# Mutating an antibody Fv against peptidyl-tRNA hydrolase

The target was peptidyl-tRNA hydrolase from Staphylothermus marinus.

Target sequence: MLRNTEYKQVIIVRTDIKMSKGKLAVQVAHAAVSAAFEAYKKKREWFLEWWATGQKKIVVKGGSERDLLKYAEMAKKKDLPVAIIRDAGLTELPPNTLTAVGIGPGPSRKIDEITGDLKLL

Starting Fv, numbered sequentially along its heavy (H:) and light (L:) chains: VH: EVQLVQSGAEVKKPGSSVKVSCKASGGSISNSNVSWVRQAPGQGLEWMGGIYPFFGEINYAQKFQGRVTITADESTSTAYMELSSLRSEDTAVYYCARSLTPGNFGFGSWGQGTLVTVSS VL: NFMLTQPHSVSESPGKTVTISCTRSSGGTKTFLIYWYQQRPGSAPTTVIYRNDNRPSGVPDRFSGSIDSSSNSASLTISGLKTEDEADYYCQSIDILNRVTVFGGGTKLTVL

Predicted complex (target, then binder):
């Protein structure tokens, strides 16, 4: 039995550095908002489908800066909305620290090709 | 609980206009999609149009494009629907309906309905 | 645009199960999103199912919804049918991309 195309957004967080719960939550929020805005501009249909169906979001463990940049590049090559989040470094982290990558909203199957093996946070 | 209270019944002549109000109490309309749906005697539900605040948009069913105007007044938590160039076929109960959440395009709350009778 | 087709009427005995179908014509959006409304005579509609299979607070669990995207169809199922369930039932979908709402023609449920 065929089902509707499912849409989601995946946020990949940096896991080789320590962030307080509050800092991490804000970085996830930055990634979600920035990637969604890219989708609204460049993949309007995917954004609207995701919006109407509940705005599903998944947060996953990504590893190092190099790992997160790799996932971002893979998403760009698949023409997915992408946002790379770098913290200003005012408190816990050095300036310009990469903290999260947002991918989508977009078709779940397409995003799974990049992040399907990553563990939930 | 948000309640939608509509203006009272109206009798209109062909060629005139009617403006129906829909006031939200116990909440605000600024974060809600509000649609207007009519039902002619013995007939089904017919969507006329809706206002979608998050998108900053107002959309109309093609059948009513050019004759219907939907507006909202945030300060009074009231939505309005104005239908012009009335015909006898426009005799119906007019409902306002409010979405459950801003991302929901279905309706969770319905006004009590406003009977508009168009007769010569 | 697309249309939603419902049977004009269905009937069934108290205590039994009834299913009301809603079929979408070609031309709809990829996501098939369905809402169901109950309207008793002389009353405004009330929501019994939202987003395919969710019940609002206060709606009995004997009301359930489902979809089958391969056949562009949705169903409202009412088990343990009661005389108070006698009403008109409307399905509703949306053209998500254009934000255009579409209602089915309605189904009169008679409880014999």

All structures and binding outcomes here were computed predictions, and none was measured.

## 1. H:G103S + L:F32L + L:I96L

With H:G103S + L:F32L + L:I96L in place, the binder was predicted to outbind the starting design. In CDR-H3, glycine had only grazed target W51 and A52 (target residues carry no prefix), whereas serine rested against W51, as H:P102 now did too. L:L32 in CDR-L1 kept a backbone hydrogen bond to N4, an interaction that needs no particular side chain. L:L96 in CDR-L3 retained E49 and A52 but released L48.

Nearby, L:T31 engaged E49 more fully, while L:L33 loosened from A52 and L:L97 from L48. No single mutation could be credited. This variant became the template, the best design so far and the basis for further mutations.

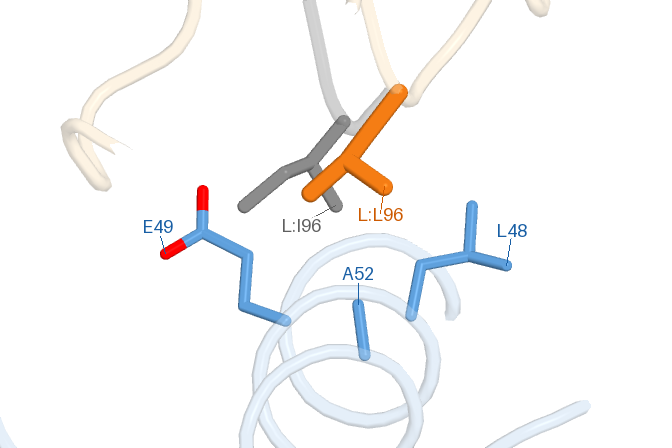
L:I96L with the old side chain in gray, the new one in orange, and target L48, E49 and A52 in blue. The close-ups each come from a single predicted structure, whose polar contacts are dashed; the description keeps to bonds found in a majority of the models.

## 2. L:L33V + L:R51H

Per the model, L:L33V + L:R51H probably impaired recognition severely. In the template, L:R51 in CDR-L2 lay against T53, and L:L33 in CDR-L1 skimmed A52 and T53. Shorter side chains may have failed to reach this patch, but the variant could not be placed reliably on the target, so its contacts were unknown. The template was retained.

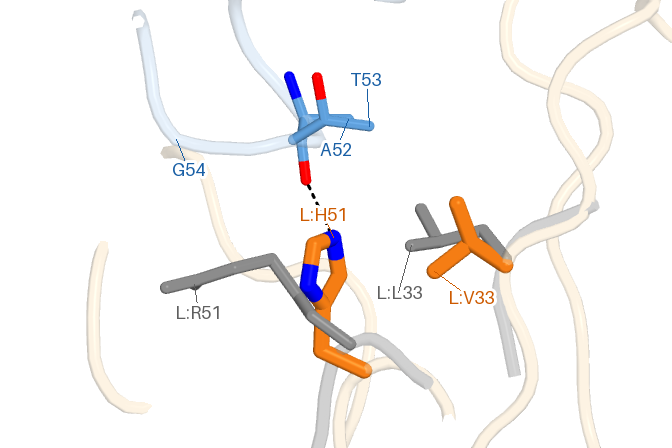
L:L33V + L:R51H beside target A52, T53 and G54.

## 3. L:T31I

The L:T31I variant was expected to bind more tightly than the template. This CDR-L1 position gave up its side-chain hydrogen bond to E49, kept its backbone bond and packing there, and added contact with N4 and Y7. Because the mutation came alone, the gain belonged to it: a larger nonpolar surface apparently served better here than a hydroxyl. It was carried forward.

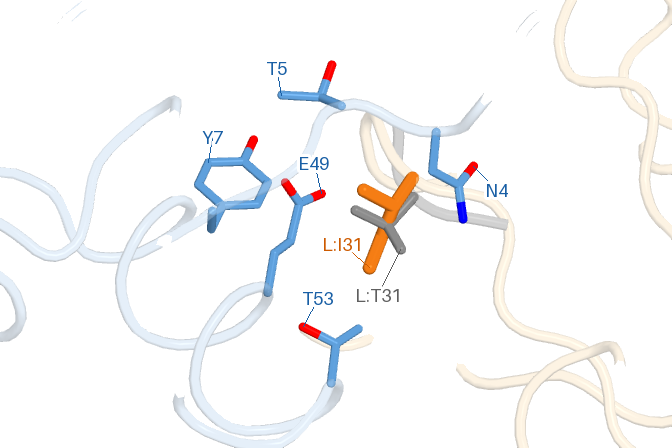
L:T31I among target N4, T5, Y7, E49 and T53.

## 4. L:K30G + L:R99F

For L:K30G + L:R99F, the prediction was a probable improvement. L:K30 in CDR-L1 had made backbone hydrogen bonds to E45 and E49, which glycine merely brushed. In CDR-L3, arginine had grazed L48, and phenylalanine made similarly faint contact with R44 and L48.

Elsewhere, H:F55 reached Y40 and L:L97 reached R44, H:P102 traded packing against W51 for a backbone hydrogen bond to it, and H:F54 lost F47. The benefit may therefore have come indirectly, from a resettling of the loops. Both mutations entered the template.

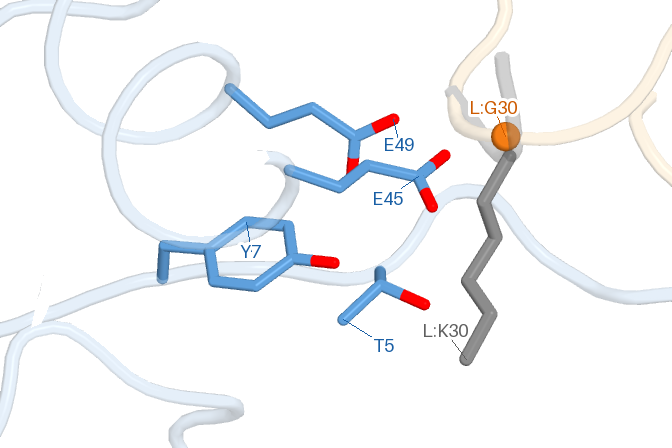
L:K30G near target T5, Y7, E45 and E49.

## 5. L:T29K + L:I31T + L:N54K

With L:T29K + L:I31T + L:N54K in place, the modeled binder appeared to underperform the template. L:I31 had nestled against N4, T5 and E49. Threonine replaced that packing with hydrogen bonds to E49 and the T5 backbone, keeping its own backbone bond to E49. The other two positions had no lasting target contact before or after.

Framework residue L:S69 also lost contacts with R3 and N4. The result agreed with a preference for L:I31, although the lysines could have contributed. Nothing was kept.

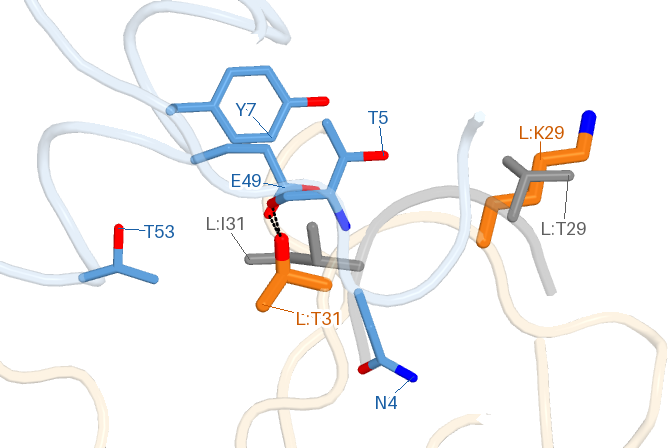
L:T29K + L:I31T with target N4, T5, Y7, E49 and T53.

## 6. H:F55W + H:S103Y + H:F105V

According to the model, H:F55W + H:S103Y + H:F105V probably weakened recognition greatly. H:F55 in CDR-H2 had fitted against Y40, F47, L48 and W51, while in CDR-H3, H:S103 met W51 and H:F105 covered W51 and A52. No dependable complex emerged for the variant. Enlarging two side chains and shrinking another around the same tryptophan plausibly spoiled the fit, and the template stood.

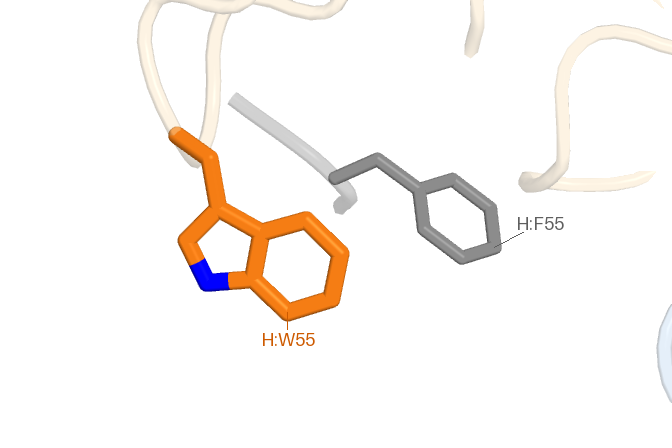
H:F55W with the old binder laid onto the new pose, where no target residue was near enough to draw.

## 7. H:S32A + L:N98K + L:V100L

The H:S32A + L:N98K + L:V100L variant was predicted to bind slightly more tightly than the template. The first position lay in CDR-H1 and the others in CDR-L3. None touched the target consistently before or after mutation, so the contacts did not explain the small gain. All three were carried forward.

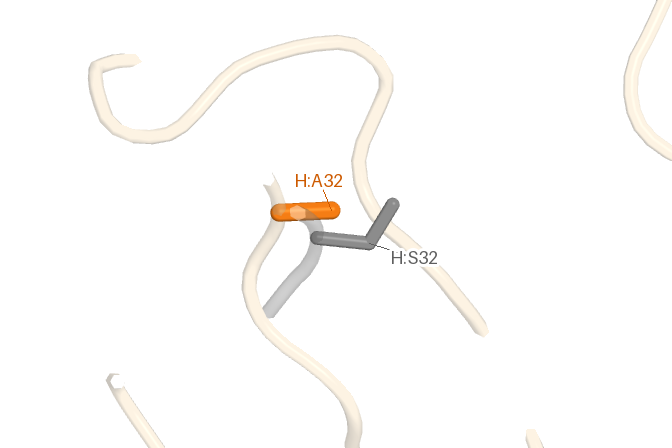
H:S32A, with no target residue close enough to be shown.

## 8. H:E57K + L:G28S + L:K98L

For H:E57K + L:G28S + L:K98L, the computed result was a probable wash. Reversing the charge of H:E57 in CDR-H2 removed its salt bridge with R44, and the two light-chain positions remained without a stable contact. L:T29 picked up target residue L2, while L:I31 lost T5. Either the salt bridge was worth little, as is common for exposed ion pairs, or other changes offset its loss. The template was unchanged.

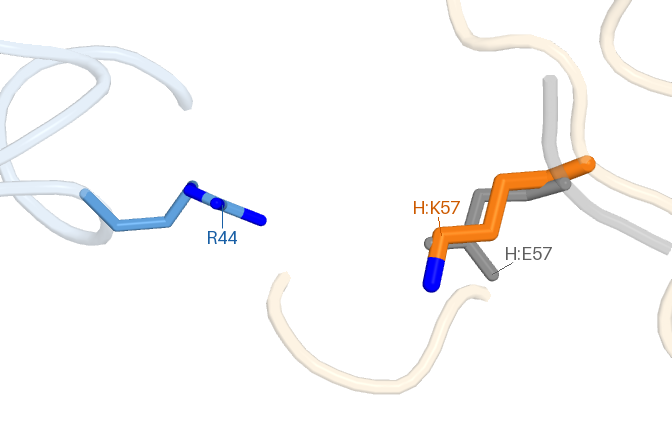
H:E57K and target R44.

## 9. H:F54Y + H:S103V

With H:F54Y + H:S103V in place, the binder was predicted to fall far short of the template. Both positions, in CDR-H2 and CDR-H3 respectively, still leaned on W51. However, the hydrogen bonds from the H:P102 backbone to W51 and from L:S69 to the N4 backbone disappeared, and L:R24 came close to R3, another positive charge.

New light-chain contacts with Y7 and T53 did not compensate. The added hydroxyl or the branched valine may have shifted how the whole Fv sat. The variant was dropped.

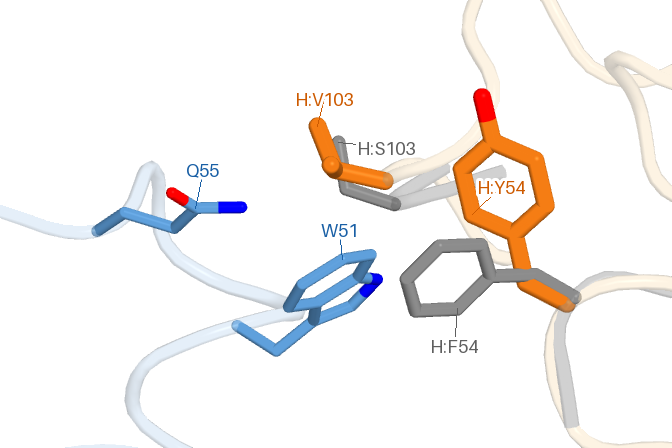
H:F54Y + H:S103V beside target W51 and Q55.

## 10. H:S103W + L:L96Y + L:F99M

Per the model, H:S103W + L:L96Y + L:F99M probably did major harm to recognition. H:S103 had adjoined W51, L:L96 had rested against L48, E49 and A52, and L:F99 had only skimmed R44 and L48. Large aromatic rings may have overcrowded the first two sites, though the variant's placement was too uncertain to show it. None of the mutations was retained.

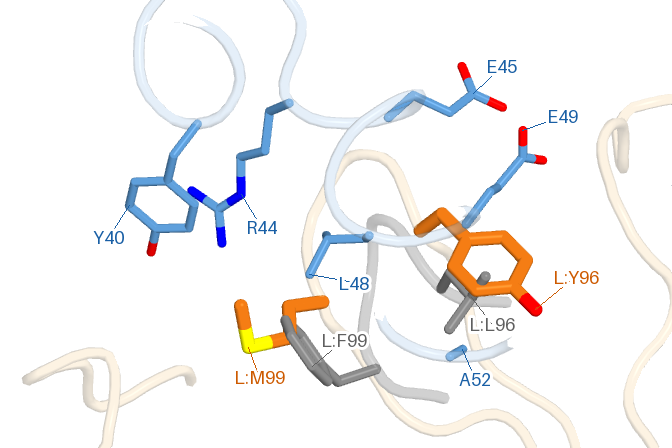
L:L96Y + L:F99M with target Y40, R44, E45, L48, E49 and A52.

## 11. H:F55W + L:L32S + L:L96K

The H:F55W + L:L32S + L:L96K variant was expected to bind far less tightly than the template. Its complex was unreliable, leaving only the old contacts as a guide. Tryptophan may have been too large for the patch around F47 and W51, and lysine may have poorly replaced leucine against L48 and A52, despite the nearby negative charge of E49. L:L32 had bonded to N4 through its backbone, so serine's effect was harder to judge. The template stayed.

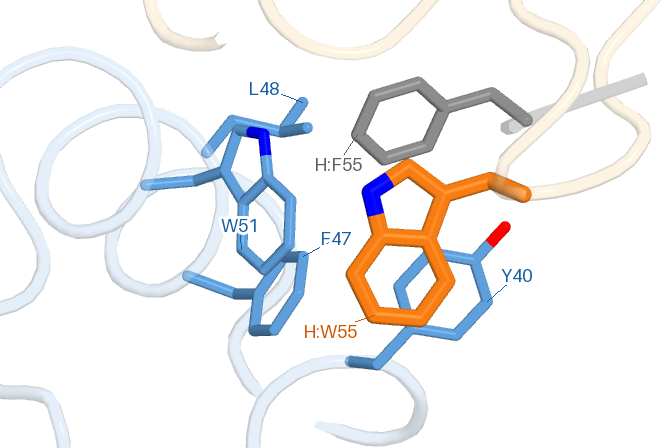
H:F55W with target Y40, F47, L48 and W51.

## 12. H:F105W

For H:F105W, the prediction was a probable impairment. Tryptophan covered W51 and A52 as phenylalanine had, and contacts even appeared between L:I31 and Y7 and between L:S70 and R3. The contacts thus did not account for the loss; perhaps the larger ring fitted less comfortably. This single mutation isolated a preference for phenylalanine, which was kept.

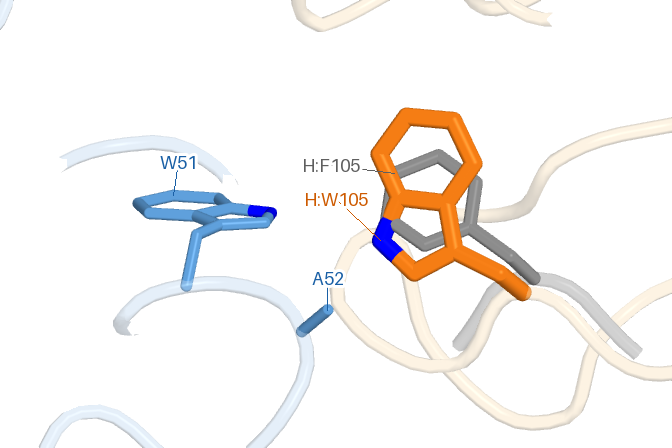
H:F105W against target W51 and A52.

## 13. H:S103G + L:I31T + L:L96I

With H:S103G + L:I31T + L:L96I in place, predicted binding fell far below that of the template. All three mutations restored starting residues. Glycine barely reached W51, and threonine exchanged packing against N4, T5 and E49 for extra hydrogen bonds to R3 and E49. L:I96 touched the same residues as leucine had.

CDR-L1 shifted its backbone bonding from N4 toward R3, and L:R24 again approached that like charge. The loss supported the three template residues as a group, and they stayed.

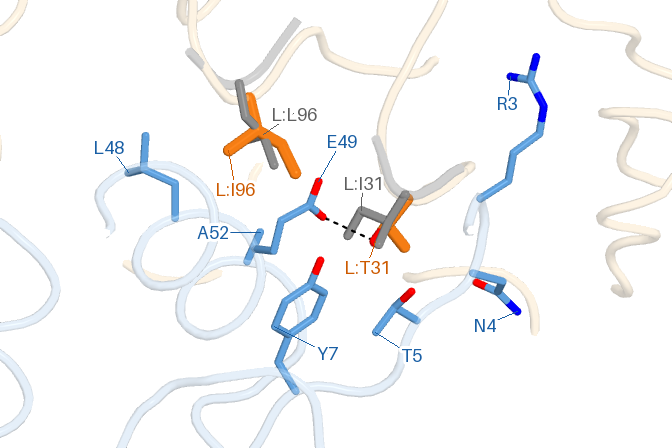
L:I31T + L:L96I among target R3, N4, T5, Y7, L48, E49 and A52.

## 14. H:F55K + H:F105V + L:F99M

In the model, H:F55K + H:F105V + L:F99M probably reduced recognition sharply. Lysine put a charge where H:F55 had met Y40, F47, L48 and W51, and valine removed the ring that had covered W51 and A52. L:F99 had been only peripheral. Lost aromatic packing was a reasonable explanation, but there was no trustworthy complex to confirm it. The template was retained.

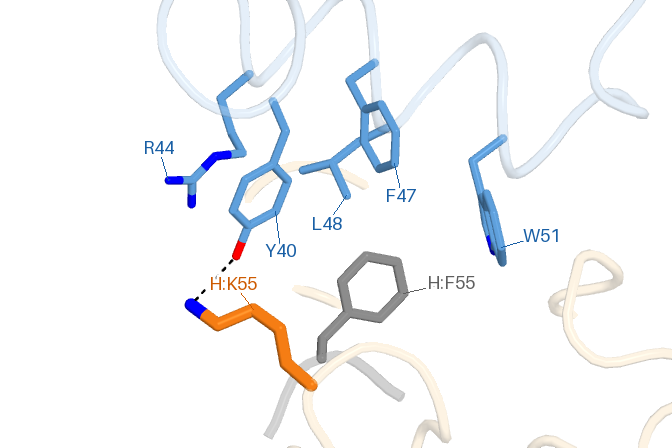
H:F55K with target Y40, R44, F47, L48 and W51.

## The final design and what the predictions favored

Variant 7 was the best overall, carrying H:S32A + H:G103S + L:K30G + L:T31I + L:F32L + L:I96L + L:N98K + L:R99F + L:V100L. It was predicted to bind far better than the starting design, with moderate confidence in its modeled interface.

Final Fv: VH: EVQLVQSGAEVKKPGSSVKVSCKASGGSISNANVSWVRQAPGQGLEWMGGIYPFFGEINYAQKFQGRVTITADESTSTAYMELSSLRSEDTAVYYCARSLTPSNFGFGSWGQGTLVTVSS VL: NFMLTQPHSVSESPGKTVTISCTRSSGGTGILLIYWYQQRPGSAPTTVIYRNDNRPSGVPDRFSGSIDSSSNSASLTISGLKTEDEADYYCQSIDLLKFLTVFGGGTKLTVL

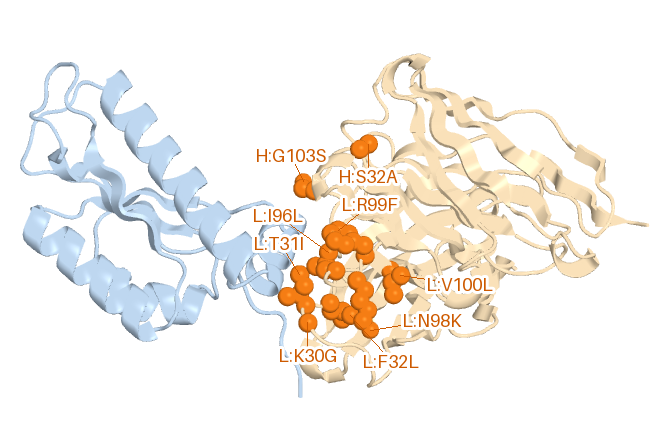
The whole final complex, with the target in pale blue, the binder in pale orange, and side chains that differ from the start as orange spheres.

On the heavy chain, the predictions favored a closely sized, largely aromatic surface around target W51. H:F54, H:F55 and H:F105 supplied the rings, H:S103 a small side chain, and H:P102 a backbone hydrogen bond. Every variant that replaced H:F54, H:F55 or H:S103 fared far worse, though always with other mutations present. Only the preference for H:F105 over tryptophan was isolated.

On the light chain, they favored medium-sized aliphatic side chains: L:I31 against N4, T5 and E49, and, less certainly, L:L96 against L48, E49 and A52. The L:L32 backbone and framework residues L:I67, L:S69 and L:S70 held the target's N-terminal segment.

The changes to avoid, by these predictions, were extra bulk or lost rings around W51, lysine in place of H:F55 or L:L96, and shortening L:L33 and L:R51 together, with most of that evidence coming from combined mutations. Well-fitted nonpolar contact appeared to matter more than the salt bridge to R44 or a side-chain hydrogen bond to E49.